Researcher: The target is the rRNA maturation RNase YbeY from Candidatus Roizmanbacteria: MINIISPSRYKVNRKQIRSFVTDILDLNKIILQEPLNIVFIGRTKMRSITAQYKNEKVALPILSFKYNDPIHPLFGELIICYPQVILLAAERNKTVYQTLKQLLDHGIKNLINN

The starting antibody Fv, numbered sequentially along each chain, is: VH: QVQLQESGPGLVKPSETLSLTCTVSGFSMKGNAFHWVRQAPGKGLEWLGVINSKGETAYNTPFTSRLTISVDTSKNQFSLKLSSVTAADTAVYYCARLSYVDENHWGQGTLVTVSS VL: EIVLTQSPDFQSVTPKEKVTITCRASQSVLFHVHWYQQKPDQSPKLLIKHADILESGIPSRFSGSGSGTDFTLTINSLEAEDAATYYCQQSKTSRSTFGQGTKLEIK

Predicted structure:
Amino acid sequence: MINIISPSRYKVNRKQIRSFVTDILDLNKIILQEPLNIVFIGRTKMRSITAQYKNEKVALPILSFKYNDPIHPLFGELIICYPQVILLAAERNKTVYQTLKQLLDHGIKNLINN
Amino acid sequence: QVQLQESGPGLVKPSETLSLTCTVSGFSMKGNAFHWVRQAPGKGLEWLGVINSKGETAYNTPFTSRLTISVDTSKNQFSLKLSSVTAADTAVYYCARLSYVDENHWGQGTLVTVSS
Amino acid sequence: EIVLTQSPDFQSVTPKEKVTITCRASQSVLFHVHWYQQKPDQSPKLLIKHADILESGIPSRFSGSGSGTDFTLTINSLEAEDAATYYCQQSKTSRSTFGQGTKLEIK
């Protein structure tokens, strides 16, 4: 199961995100035993988390967290800073859609390899 | 309609085992985790432990030697056993299905008094 | 073990005032902090999930903020019915914990 958590101010296409994540998992032959969270947050919240976990004072576009405890309710989390996705899309001259798909692919591969 | 309901004896003698059952109705236990939380009179909430439908558990550290949580999915029930109780174990005991994607569900709580 | 420390322990408040309650975690919990309201003889009621997402049916005067280790529950214009004890909870780890509670009373 894929859980998508986003504040209402971000107009994310939940069906599209589920399709991206499902396709990526299928391509990597991964069957989830616990849910995967896809979480959208703003710059302020991401900057705080990035400072804590990466010793960097910037808002990264994505962070990934794998949970390995069997009782933990989650397989992992992909934390996405939506404003940074928009900025990155503009910098790369790509749609937000294309940029989000690339970030999700990178994030899922990080979860699998850790 | 989802409901959680605690049941068990309201009075337990010191040194004996406190035993409670939570019955889950209106909802499948599969894919969910179920919690026990207690509250001594006039005190705060104390998390005791969690179990999933596969029987995997985690316990609050001070309770690891005395606490057993179990599940019976065929009866839609999970249970708590707390051994060697003292007066300090007198509390309202809540069972809960804690979800932060959809709705939380709490039982109404049951007072268990440890007294001679 | 992750310890959650709330502040203040107790506050006497005049209706219509803004109330701020803080929760500090001993180590980062990302955004996995949730706020509960509990009135006497009642089960806890979830108000805010994931630090800042308002639960359905909860009045908009309640809001939450924070990430990492520092979290805040805010009641913008206190109503008499808001007199209760408030708890933060972390769910980042398998061993969840609650803060010690903050009791709000109406003056």

Modeller: All structures and outcomes here are computed predictions, unverified by measurement.

Researcher: Does light H32I improve binding to the target?

Modeller: No, predicted binding is far worse. In CDR-L1, the histidine rests against target E77 and hydrogen-bonds to it. Isoleucine cannot make that bond, which may be why the variant has no reliable placement.

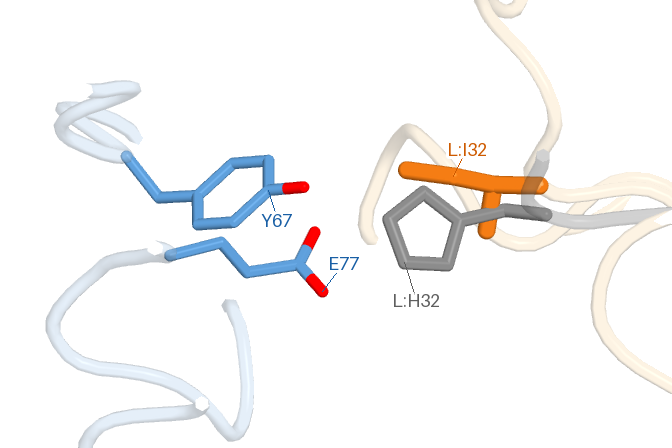
Light H32I, with the old side chain gray, the new one orange, and target Y67 and E77 blue. Each close-up shows one of several predicted models, with close polar atoms joined by dashes; only those that persist from model to model count as bonds in the text.

Researcher: Would light K92P be a stronger or a weaker candidate?

Modeller: Weaker, the prediction suggests. This CDR-L3 lysine lies against target Y67, while its backbone hydrogen-bonds to target H72. Proline may distort that backbone, though its bound arrangement is uncertain.

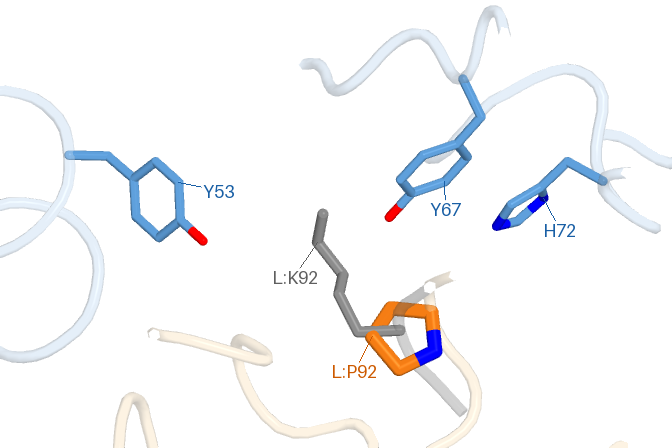
Light K92P beside target Y53, Y67 and H72.

Researcher: Is binding worse or better with heavy N52G?

Modeller: Far worse, as modelled. The CDR-H2 asparagine sits against target I71. Glycine removes that side chain and may loosen the loop, and no dependable complex emerges.

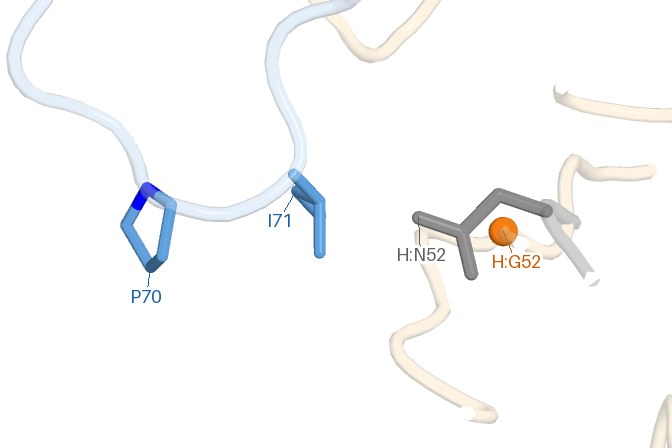
Heavy N52G beside target P70 and I71.

Researcher: Could you check whether light T93V gives the target a stronger partner than the incumbent?

Modeller: No, a weaker one is predicted, so the start remains the incumbent. The CDR-L3 threonine only grazes target H72, and the variant cannot be placed reliably, so contacts explain little. Valine is similar in shape, suggesting that the missing hydroxyl matters.

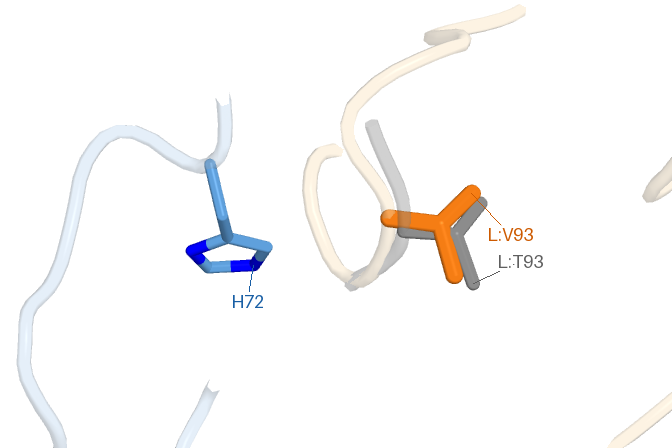
Light T93V beside target H72.

Researcher: Tell me plainly whether heavy A33Y helps or harms binding.

Modeller: It helps greatly in the prediction and becomes the incumbent. The CDR-H1 alanine has no consistent target contact, whereas tyrosine reaches target I71 and P73. Covering this nonpolar loop patch apparently outweighs the contacts lost between heavy V101 and target N3, light L30 and target I49, and light H50 and target I5.

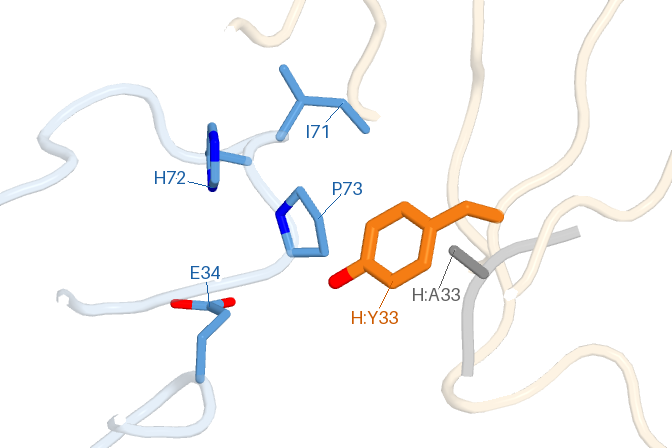
Heavy A33Y among target E34, I71, H72 and P73.

Researcher: Does heavy N52L reduce the new incumbent's affinity?

Modeller: Yes, predicted affinity falls sharply. Asparagine meets target I71, but leucine yields no trustworthy arrangement. A nonpolar neighbor is apparently not enough to make a nonpolar substitution fit.

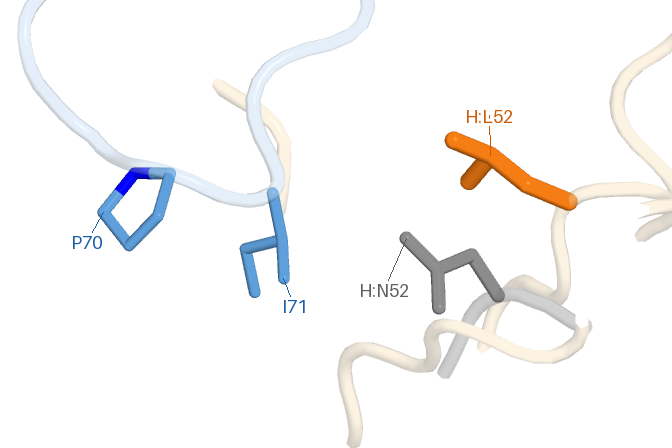
Heavy N52L beside target P70 and I71.

Researcher: Does heavy A58W improve binding?

Modeller: No, it makes computed binding much worse. This CDR-H2 alanine just brushes target I71. Tryptophan probably needs more room than is available, although its placement is too uncertain to show a clash.

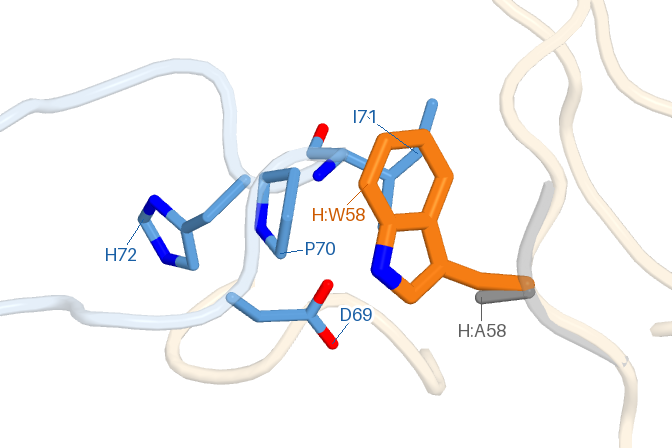
Heavy A58W, laid onto the earlier design's pose, near target D69, P70, I71 and H72.

Researcher: Would heavy Y100D make a stronger or a weaker candidate?

Modeller: Much stronger, by prediction, and it joins heavy A33Y in the incumbent. The CDR-H3 tyrosine has no stable contact, and aspartate only skims target N37 and L74, so the benefit may be indirect. Heavy Y33 gains a hydrogen bond to target E34 and contact with target H72. Light S28 gains a hydrogen bond to target Y53, while light S67 loses its bond to target S48.

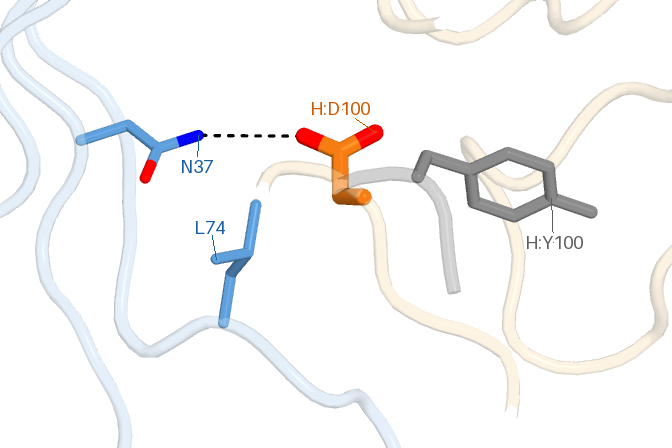
Heavy Y100D near target N37 and L74.

Researcher: Is binding worse or better with heavy V101M?

Modeller: Neither; predicted binding is about the same, so valine stays. In CDR-H3, valine contacts target I5, and the longer methionine also reaches target N3, to no evident advantage.

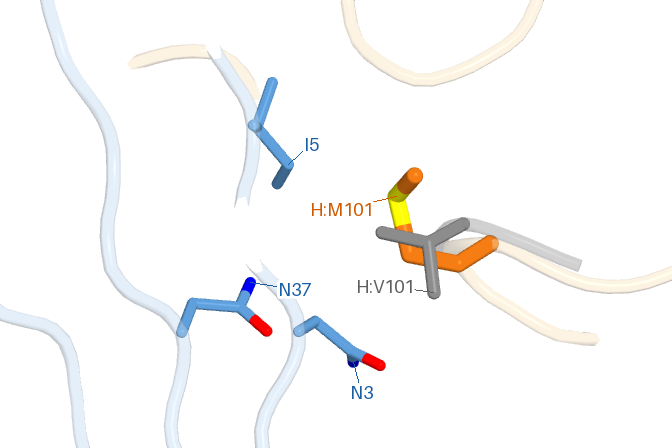
Heavy V101M near target N3, I5 and N37.

Researcher: Could you check whether this round's light K92F makes a stronger partner?

Modeller: No, it is modelled as weaker. Like lysine, phenylalanine contacts target Y67 and keeps the backbone bond to target H72. The cost may lie elsewhere: heavy Y33 loses contact with target H72, light H50 with target I5, and light S28 loses its hydrogen bond to target Y53.

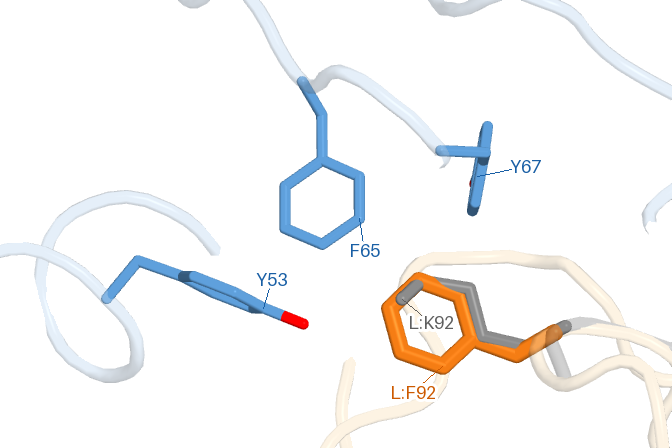
Light K92F beside target Y53, F65 and Y67.

Researcher: Plainly, does heavy N52W help or harm?

Modeller: It harms predicted binding severely. Asparagine's fit against target I71 gives way to an uncertain complex. With glycine and leucine also faring badly, the position seems to need asparagine's combination of size and polarity.

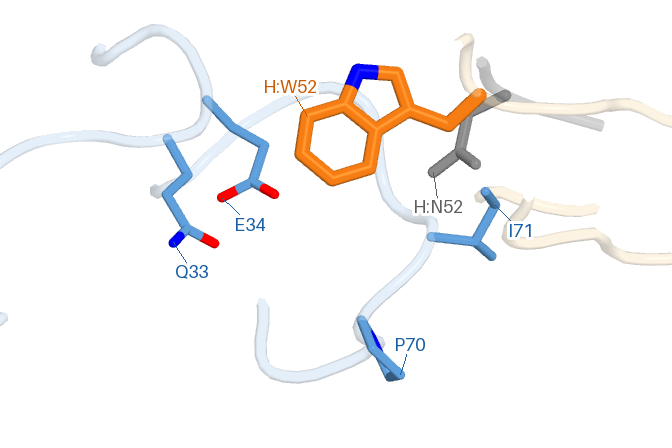
Heavy N52W near target Q33, E34, P70 and I71.

Researcher: Does light L30R reduce affinity?

Modeller: Yes, a large drop is expected. The CDR-L1 leucine nestles against target Y53 and F65. Arginine keeps those contacts, adding hydrogen bonds to target Y53 and Y67 and a salt bridge to target E77. Light H32 also gains a bond to target Y67 and light S94 meets target I71, while light K92 loses target Y67. These gains do not explain the drop; perhaps burying a charge among aromatic rings costs more than they repay.

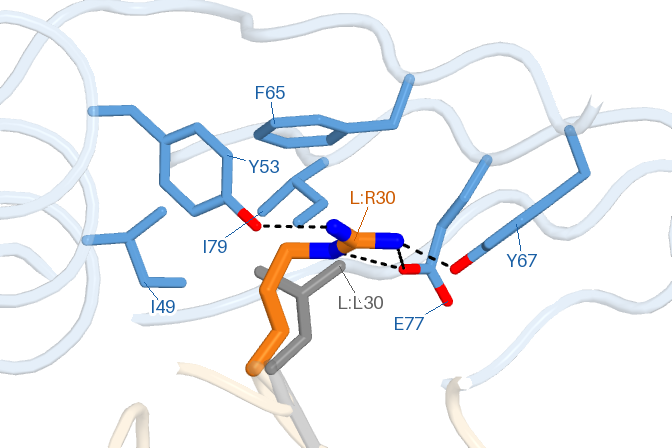
Light L30R among target I49, Y53, F65, Y67, E77 and I79.

Researcher: Does light S28Y improve binding?

Modeller: No, predicted binding worsens. The CDR-L1 serine hydrogen-bonds to target Q52 and Y53 and lies against the latter. Tyrosine merely leans on target Q52. Light L30 also loses target Y53 and light F31 loses target I41, though heavy D100 settles against target L74. A small polar residue seems to suit this helix better.

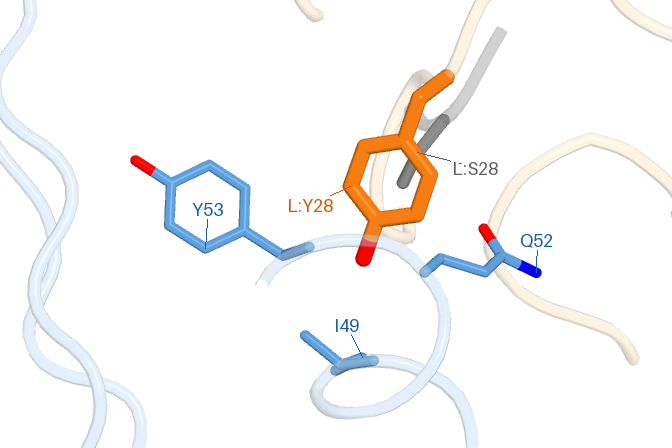
Light S28Y beside target I49, Q52 and Y53.

Researcher: Would light F31L be a stronger or a weaker candidate?

Modeller: Stronger, it seems from the prediction, and it enters the incumbent. The CDR-L1 phenylalanine presses against target V39, I41, I49 and I79, whereas leucine only brushes target V39, I41 and K45. The smaller side chain may let the binder settle onto the target helix: light S67 now contacts target K45 and hydrogen-bonds to its backbone. Light S28 gains packing against target Q52 but loses a hydrogen bond to target Y53.

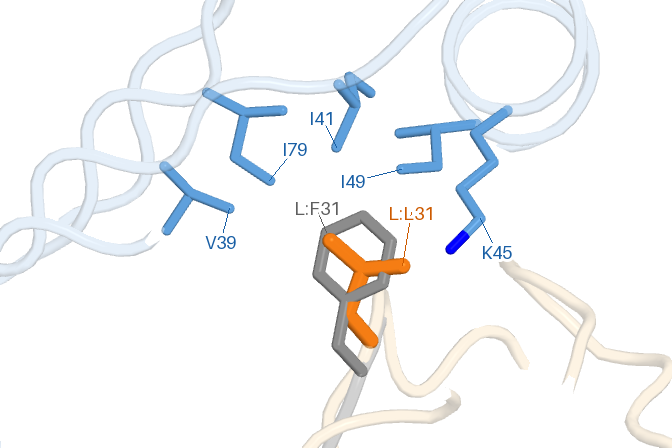
Light F31L among target V39, I41, K45, I49 and I79.

Researcher: Is binding worse or better with light S91Q?

Modeller: Neither; it is essentially unchanged as computed, and serine stays. Both residues at this CDR-L3 position only graze target H72. An added contact between heavy V101 and target I5 brings no clear benefit.

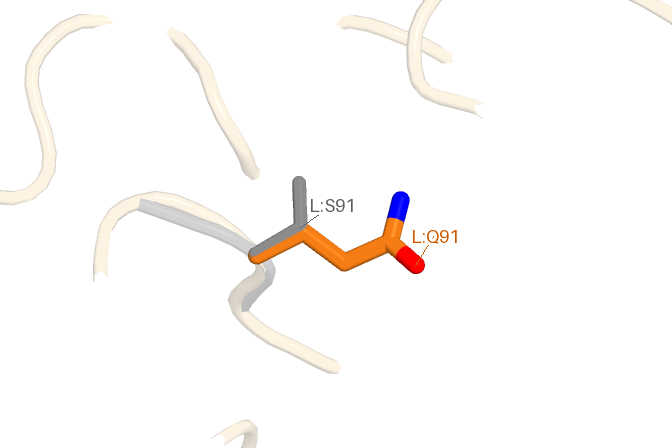
Light S91Q, with no target residue close enough to be drawn.

Researcher: Could you check whether light T93S gives a stronger partner than the incumbent?

Modeller: No, an equivalent one is predicted, so threonine stays. Either residue just skims target H72. New contacts of heavy E56 with target P70 and light S94 with target H72 make no apparent difference. Serine keeps the hydroxyl that valine lacks, which supports a role for that group.

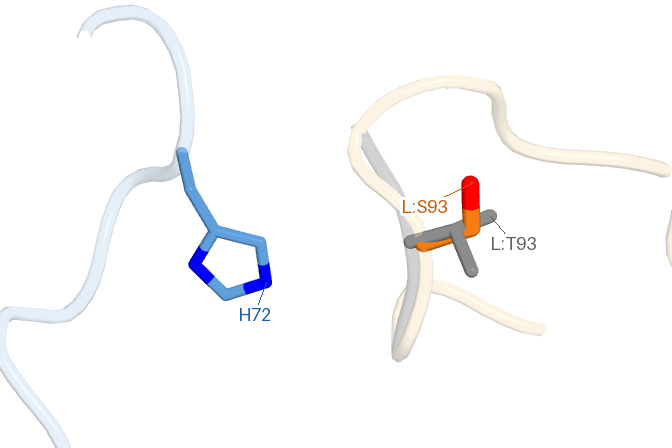
Light T93S beside target H72.

Researcher: Which design is best overall?

Modeller: The one carrying heavy A33Y, heavy Y100D and light F31L. Its interface is confidently modelled, and its predicted binding is far better than the start's: VH: QVQLQESGPGLVKPSETLSLTCTVSGFSMKGNYFHWVRQAPGKGLEWLGVINSKGETAYNTPFTSRLTISVDTSKNQFSLKLSSVTAADTAVYYCARLSDVDENHWGQGTLVTVSS VL: EIVLTQSPDFQSVTPKEKVTITCRASQSVLLHVHWYQQKPDQSPKLLIKHADILESGIPSRFSGSGSGTDFTLTINSLEAEDAATYYCQQSKTSRSTFGQGTKLEIK

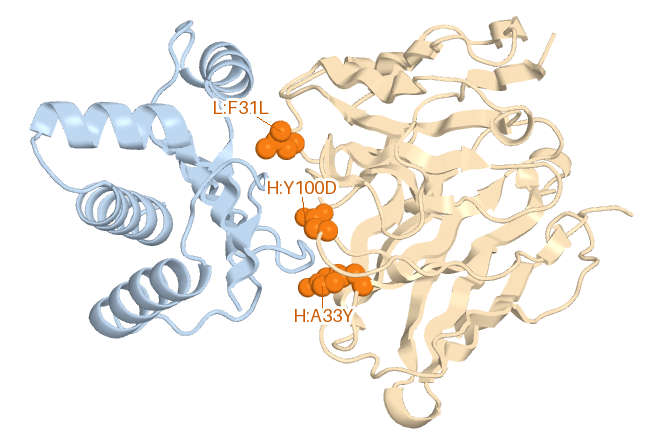
The final complex, with the target pale blue, the binder pale orange, and side chains that differ from the start as orange spheres.

Researcher: What does this target want from a binder?

Modeller: The predictions favor covering the loop around target I71 with tyrosine at heavy 33, which also hydrogen-bonds to target E34, and asparagine at heavy 52. Light K92 and S94 hold the same loop through target Y67, H72 and D69.

Across the target's strands and helix, they favor a small polar residue at light 28, moderately sized nonpolar leucines at light 30 and 31, and a hydrogen-bonding histidine at light 32 facing target E77. Light D52 forms a salt bridge with target K45, and framework light S67 and T69 hydrogen-bond to the helix, though no round tests these positions. Aspartate is preferred over tyrosine at heavy 100, and a hydroxyl seems useful at light 93.

They disfavor replacing heavy N52, large rings at heavy 58 or light 28, arginine at light 30, isoleucine at light 32, and proline or phenylalanine at light 92. Extra contacts alone do not ensure better predicted binding.